# A nanobody interface with a lumazine-binding protein from Maribacter

The starting design is a nanobody set against a lumazine-binding protein from Maribacter, which it meets with all three complementarity-determining regions (CDRs) and part of its framework. Every structure and binding outcome described here is a prediction, with no affinity measurement behind it.

Target sequence: MKYIYVLFTLLACSIVNAQLEEEVKVRVAIEQFFYAFNNRNELAIKKLVSPDVLIQTIGLNVQNKMIVRTENFNDLINFIITTPDSISFKEKILDYNIQIDGGMAHVWAPYEFWYNEEFSHCGVNSFQLFKDDDTWKIIYLVDTRRKEECNQVSDKN

Starting design: QWQLVESGGGLVQAGGSLRLSCTASGFTFSKKDMGWYRQTAGNEREWVAFITSKGSTDYADSVKGRFTISRDNAKNTVYLQMNSLKPEDTAVYYCAAITVDQREVGGRLGHYWGQGTPVTVSS

Co-folded model of the target and the binder:
């Protein structure tokens, strides 16, 4: 009886540690993605996404209708590498909410986007990741974009 | 819809000058950062000059002291004055507007481009 309790406790601790390790790997993959984005590192970005990554944006158009747009990954990369160094841009992640099921992960990450050191917009990034061997890669990203209801920057704008 | 129309390109001898113009419509020009880029055959576009909505400028090292970017918000126009032209300045020159605001530019991150104006500098 006593040895059975110790065995179950050791197994439970090992399972919890494995889950925490996978959550850290997913968080690190997303942090590395934004670090590479903020530092214009094309090669690092490409290592963190799948070849067929789908990128979408949800927001209001000029007619105030909610729409979805699919972005080309190469267009995103072209923006990053062709923006002059004298212009800064930064995606600031405010939080990470991570769920993992085997070789799939989801990350819900509220963010702010800053352009040339001025607030541009806020929203949420929704990531889907796939575990490719030991590496988590982004397979889908959709974000929302708005200028209103950005609690942390409303007084500065 | 956004439109950027470049003009003023042509053939010029080395040491000469040209002034490029880019007229914008379909967005609030006075609030946009604007730039000039150029592209030679078989290469990616390269940045040449940049002007913020507040009038601050910056230049690629290869054109500093020879090129001047300016803007006239009343005419929705950005200019590139190109002096002391060299054969290596031969390229198609593109005007660009930089966008990070979904509502004003249709929800894309990146550059909006004109169709380009060719510049040839002969020796």
């Amino acid at each position: 009886m006593k040895y059975i309790y110790v065995l179950f406790t050791l197994l439970a601790c090992s399972i919890v540690n494995a889950q925490l390790e996978e959550e850290v790997k997913v968080r690190v993959a997303i942090e590395q993605f934004f670090y590479a984005f903020n530092n214009r590192n094309e090669l690092a970005i490409k290592k963190l996404v799948s070849p067929d990554v789908l990128i979408q944006t949800i927001g209001l158009n000029v007619q105030n209708k909610m729409i979805v747009r699919t972005e080309n990954f190469n267009d995103l990369i072209n923006f990053i590498i062709t923006t002059p160094d004298s212009i800064s841009f930064k995606e600031k992640i405010l939080d990470y909410n991570i769920q993992i099921d085997g070789g799939m992960a989801h990350v819900w990450a509220p963010y702010e986007f800053w352009y040339n050191e001025e607030f541009s917009h806020c929203g949420v990034n929704s990531f889907q990741l796939f575990k490719d061997d030991d590496t988590w890669k982004i397979i889908y990203l959709v974000d929302t974009r708005r200028k209103e209801e950005c609690n942390q920057v409303s007084d500065k704008n | 819809q956004w439109q950027l129309v470049e003009s003023g390109g042509g053939l010029v001898q080395a040491g000469g000058s040209l002034r490029l113009s880019c007229t914008a419509s379909g967005f609030t020009f006075s609030k946009k950062d604007m730039g000039w880029y150029r592209q030679t055959a078989g290469n990616e576009r390269e940045w040449v000059a940049f002007i913020t909505s507040k009038g601050s400028t910056d230049y690629a090292d290869s054109v500093k002291g020879r090129f001047t970017i300016s803007r006239d918000n009343a005419k929705n126009t950005v200019y590139l004055q190109m002096n002391s032209l060299k054969p290596e300045d031969t390229a198609v020159y593109y005007c660009a507007a930089i966008t990070v605001d979904q509502r004003e530019v249709g929800g894309r991150l990146g550059h909006y481009w004109g169709q380009g104006t060719p510049v040839t500098v002969s020796s």

Numbering is sequential along each chain, with no antibody scheme applied. The binder's Tyr37, Trp47, Phe50 and Asp58 line the target loop from Thr82 to Ile87. Binder Asp33 hydrogen-bonds to target Tyr115, and binder Lys54 pairs with target Glu118. CDR3 covers the target's Phe79, Phe113 and Tyr115 and extends to its Leu60 and Arg145. This sequence is the first working design, the one from which each candidate is made and against which it is judged.

## CDR3 around target Phe79, Glu71 and Arg145

V100T+Q102H leaves predicted binding essentially unchanged. Threonine keeps valine's aromatic neighbors and hydrogen-bonds to target Ser120, while histidine trades glutamine's bond to target Gly59 for contact with target Arg146 and Lys147. Their separate effects are unresolved.

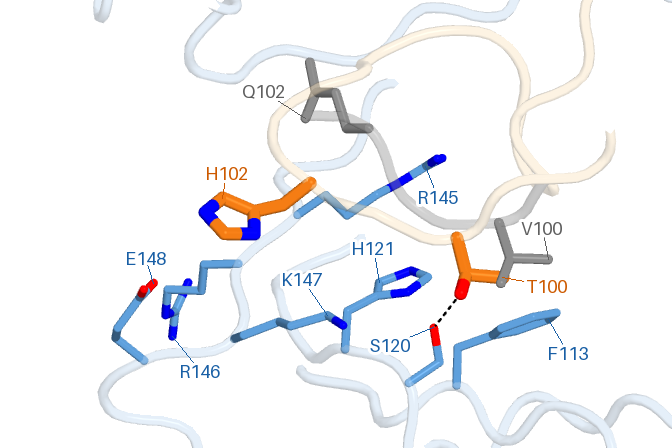
V100T+Q102H, with old side chains in gray, new ones in orange, and target residues, including Phe113, Ser120 and Arg145, in blue. The close-ups each come from a single predicted structure, whose polar contacts are dashed; a bond that most other predictions lack is treated as absent in the text.

R108S is predicted to be neutral. Arginine only grazes target Glu71 and Arg145 in this pose, and serine is similarly peripheral, so there seems little to lose.

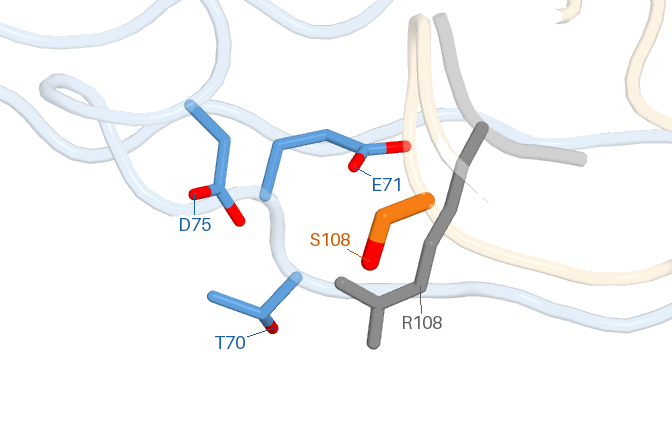
R108S beside target Thr70, Glu71 and Asp75.

With L109Y, predicted binding is about the same. Leucine sits at the edge of the interface, whereas tyrosine reaches the target's Phe37, Leu76, Phe79 and Phe113 and hydrogen-bonds to its Glu91. The contacts do not explain why this brings no benefit.

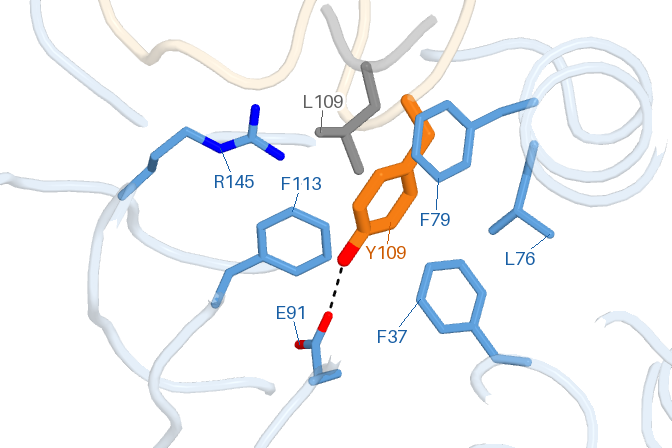
L109Y among target Phe37, Phe79, Glu91 and Phe113.

The calculation is indifferent to H111S. Serine gives up most of histidine's contact with target Phe79, suggesting that this contact contributes little.

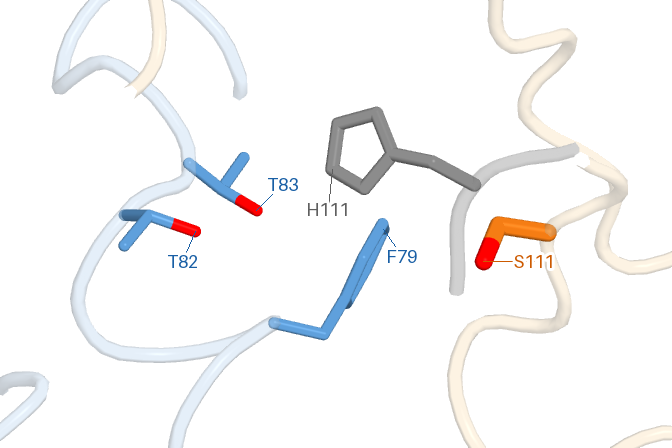
H111S near target Phe79, Thr82 and Thr83.

R108N produces no clear predicted change. Asparagine rests against target Glu71 more closely than arginine does, apparently without consequence, and the starting sequence remains the working design.

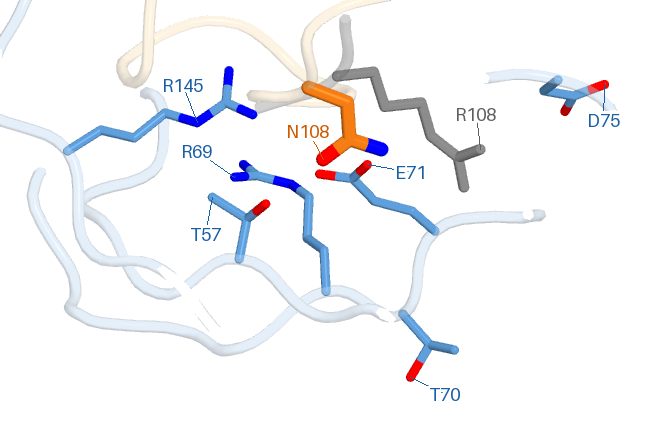
R108N with target Arg69, Glu71 and Arg145.

L109E reduces predicted binding. Leucine lies loosely by target Glu71, Phe79 and Arg145, but the glutamate candidate cannot be placed reliably. A carboxylate is probably unwelcome on a largely hydrophobic patch that accepts leucine or tyrosine.

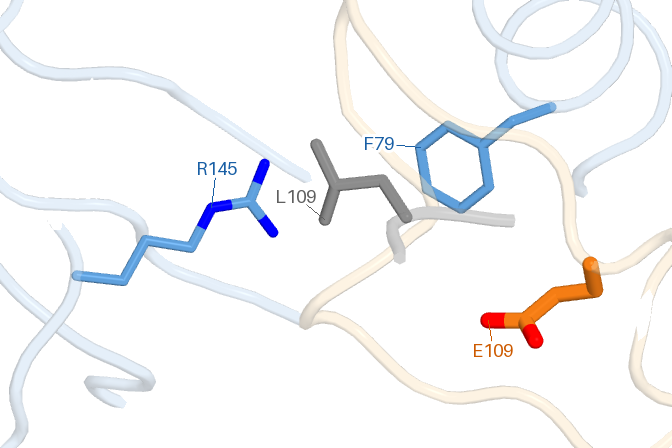
L109E laid onto the earlier design's pose, with target Phe79 and Arg145.

G107H gives a predicted gain and enters the working design. Glycine makes only glancing contact, whereas histidine hydrogen-bonds to target Glu71. Supplying a donor to this carboxylate plausibly accounts for the benefit.

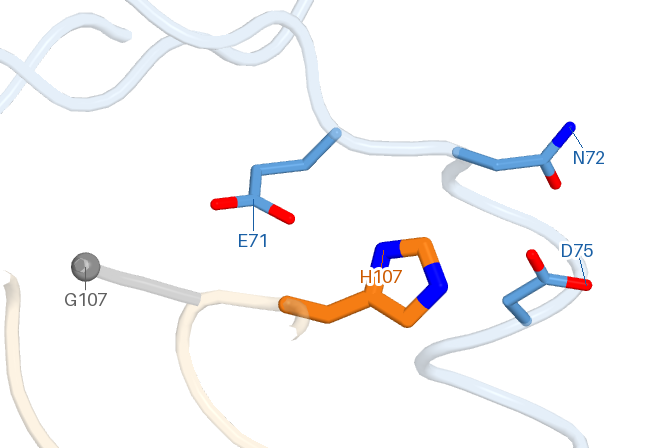
G107H, with the old binder laid onto the new pose, beside target Glu71, Asn72 and Asp75.

D101R is strongly favored by the calculation and is carried forward. Aspartate's salt bridge to target Lys147 disappears, and arginine lies near the like-charged target Arg69. Binder Gln102 gains hydrogen bonds to target Ser120 and contact with target Lys147, but binder Lys54, Arg103 and His107 lose polar links, including the new one to target Glu71. These exchanges do not readily explain so large a gain; the loop may be settling differently as a whole.

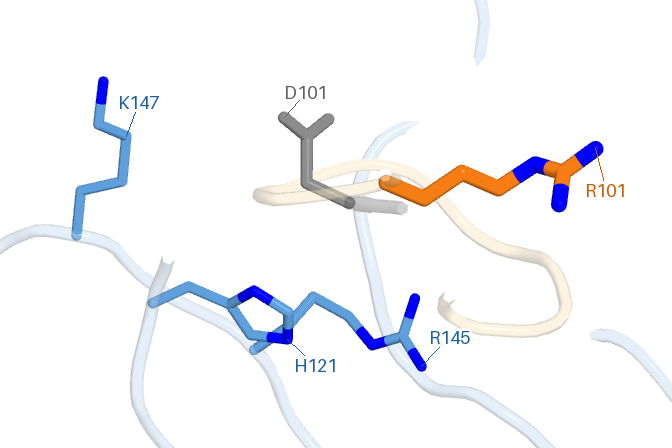
D101R with target His121, Arg145 and Lys147.

## CDR2 and the target loop at Ile87

Predicted binding is improved by T52L, which joins the working design. Threonine has no consistent partner, while leucine lies against target Ile87, probably extending the hydrophobic contact made by binder Phe50. The salt bridge from binder Lys54 to target Glu118 also returns, along with contacts from binder Tyr37 and Asp58 to target Thr82 and Ser86.

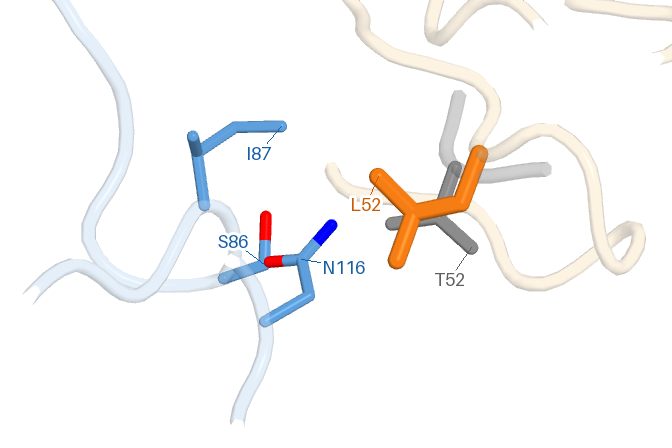
T52L beside target Ser86, Ile87 and Asn116.

## CDR3 against the target's strands

R108F brings a large predicted loss. In the current working design, arginine is deeply engaged: it lies among the target's Tyr111, Phe113 and His121, forms salt bridges with its Glu91 and Asp143, and hydrogen-bonds to its Asn125. The phenylalanine candidate has no dependable pose, perhaps because the ring cannot satisfy these polar groups.

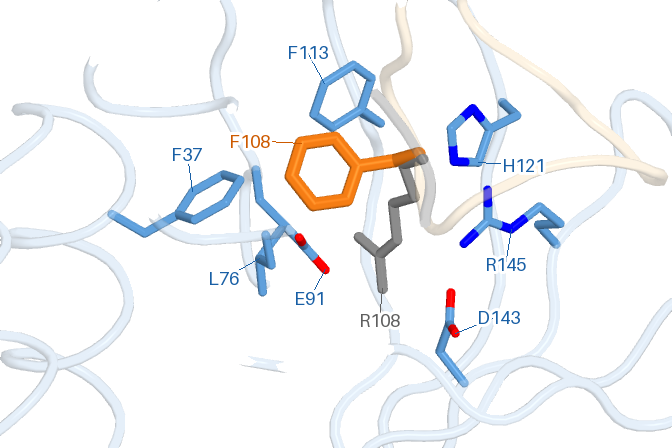
R108F among target Glu91, Phe113, His121 and Asp143.

V105N is predicted to be strongly deleterious. Valine nestles among the target's Thr57, Gly59, Ile67 and Arg69, with a main-chain hydrogen bond to its Leu60. With asparagine, the binder adopts another pose, in which this residue's backbone bonds to target Gln99. The original site appears to prefer a compact nonpolar group.

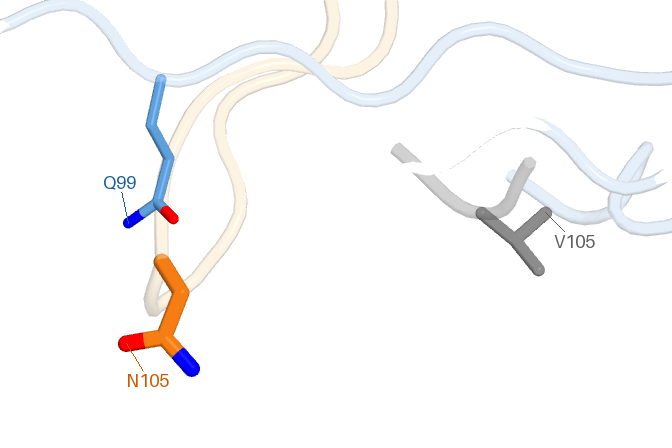
V105N, with the old binder laid onto the new pose, near target Gln99.

L109G sharply reduces predicted binding. Leucine now sits within the cluster of target Phe79, Phe89, Phe113 and Tyr115, and the glycine candidate yields no trustworthy model of the complex. Removing the side chain presumably empties this hydrophobic site and loosens the loop.

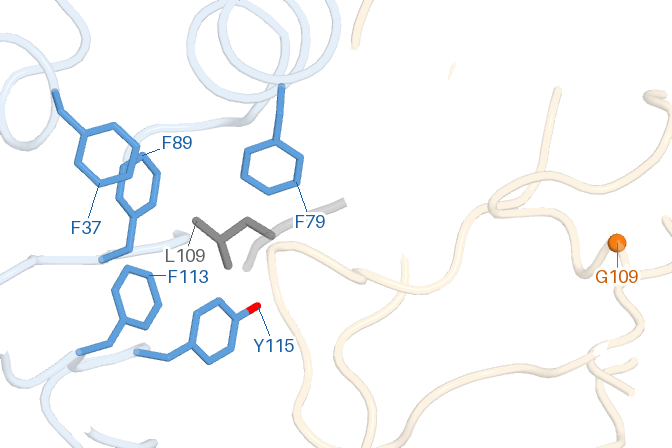
L109G laid onto the earlier design's pose, with target Phe79, Phe89, Phe113 and Tyr115.

T99V+G110S is predicted to be beneficial, and both mutations pass into the working design. Binder position 99 has no stable target contact before or after, and position 110 only brushes target Phe79. Binder Gln102 and His107 even shed some contacts, so the interface does not explain the gain. An effect on loop shape is possible, but neither mutation can be credited alone.

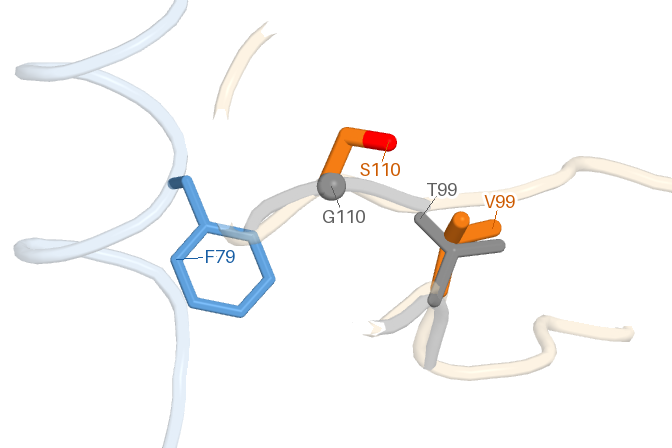
T99V+G110S near target Phe79.

R108Y leaves predicted binding about level, so arginine stays. Tyrosine occupies the same aromatic surroundings and replaces the salt bridges to target Glu91 and Asp143 with hydrogen bonds. The contrast with phenylalanine, though tested in a slightly different background, suggests that donating hydrogen bonds matters more here than carrying a positive charge.

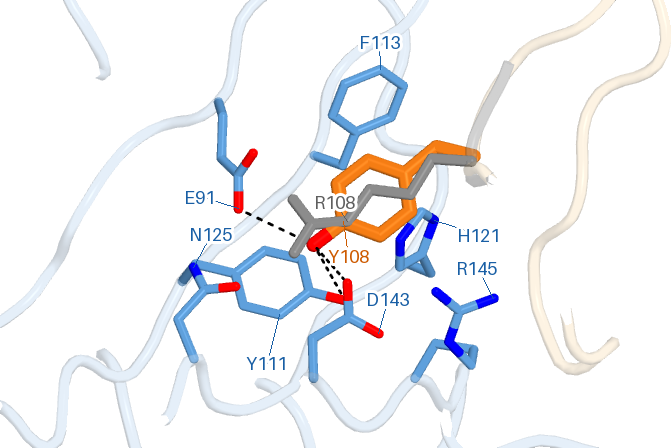
R108Y among target Glu91, Tyr111, Phe113 and Asp143.

## The middle of CDR3, between target Leu60 and Lys147

Q102S is neutral in the calculation and is not retained. Glutamine hydrogen-bonds to target Ser120 and Lys147, whereas serine touches target His121 and Lys147 and makes a main-chain bond with target Arg146. One set of interactions may compensate for the other.

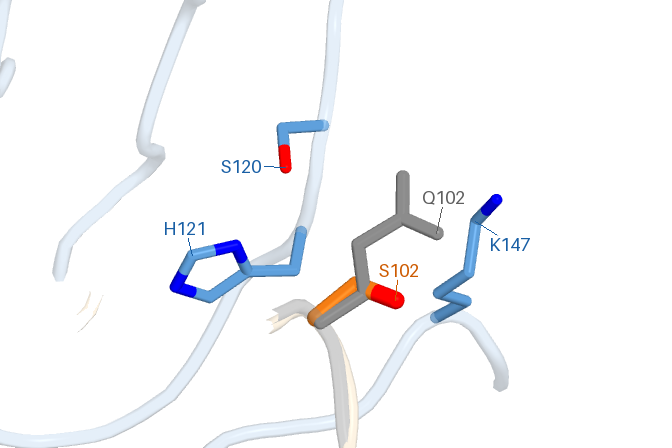
Q102S beside target Ser120, His121 and Lys147.

The calculation strongly disfavors G106A. The glycine backbone hydrogen-bonds to target Thr57, Glu71 and Arg145, and alanine keeps only the last of these. Binder Arg103 also loses its hold on target Leu60. Despite new contacts at binder Val100 and Gln102, even a methyl group seems enough to upset this close backbone fit.

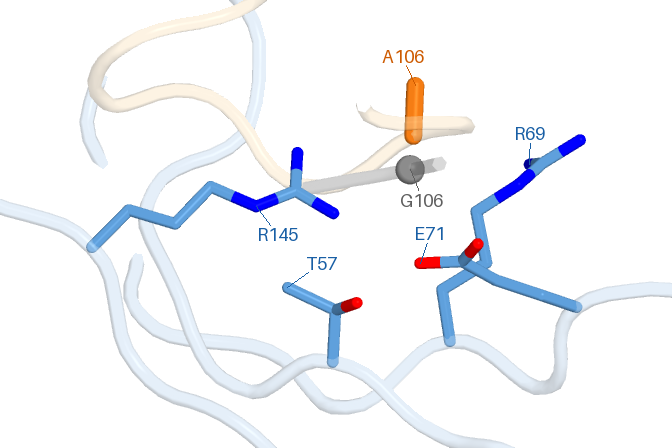
G106A with target Thr57, Arg69, Glu71 and Arg145.

R103F results in a predicted loss. Phenylalanine preserves the main-chain bond to target Leu60 and contact with target Lys147, but gives up arginine's packing against that leucine and its salt bridge to target Glu148. These losses probably outweigh any relief from removing a positive charge beside the lysine.

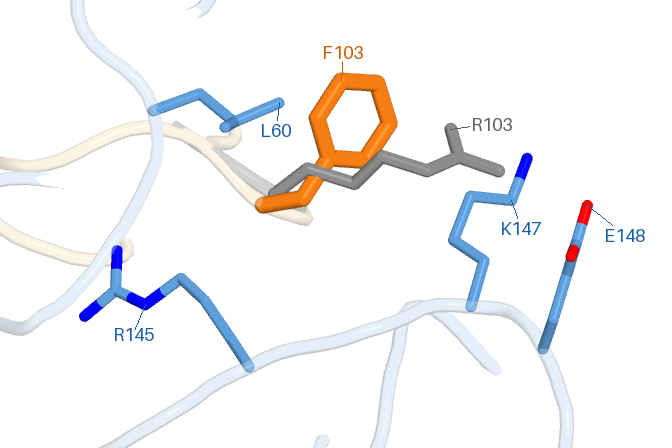
R103F near target Leu60, Lys147 and Glu148.

## The interface as a whole

The best design in the series carries T52L+T99V+D101R+G107H+G110S. Its predicted binding is greatly improved over the start, and its interface is modelled with confidence.

Final design: QWQLVESGGGLVQAGGSLRLSCTASGFTFSKKDMGWYRQTAGNEREWVAFILSKGSTDYADSVKGRFTISRDNAKNTVYLQMNSLKPEDTAVYYCAAIVVRQREVGHRLSHYWGQGTPVTVSS

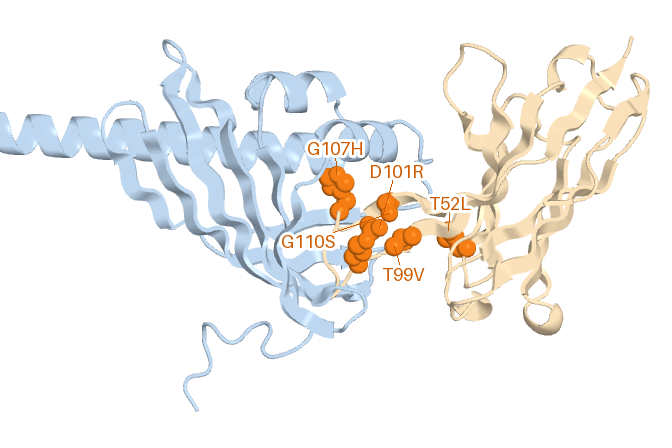
The final complex, with the target in pale blue, the binder in pale orange, and side chains that differ from the start as orange spheres.

The predictions favor a binder whose CDR3 carries the interface through positions 103 to 109. Once that loop is seated, position 108 calls for a long hydrogen-bond donor, arginine or tyrosine, that reaches target Glu91 and Asp143. Position 109 suits a sizeable hydrophobe within the target's aromatic cluster, position 105 a compact nonpolar side chain, and position 106 glycine. Arginine is preferred at 103, facing target Glu148, and histidine at 107, beside target Glu71.

Outside this stretch, the calculation favors leucine at binder position 52 against target Ile87. It also favors binder Arg101 and the pair Val99 and Ser110, for reasons the contacts leave unclear. Binder positions 100, 102 and 111 tolerate the mutations tried. The predictions argue against phenylalanine at 103 or 108, asparagine at 105, even a small side chain at 106, and either an acidic residue or glycine at 109.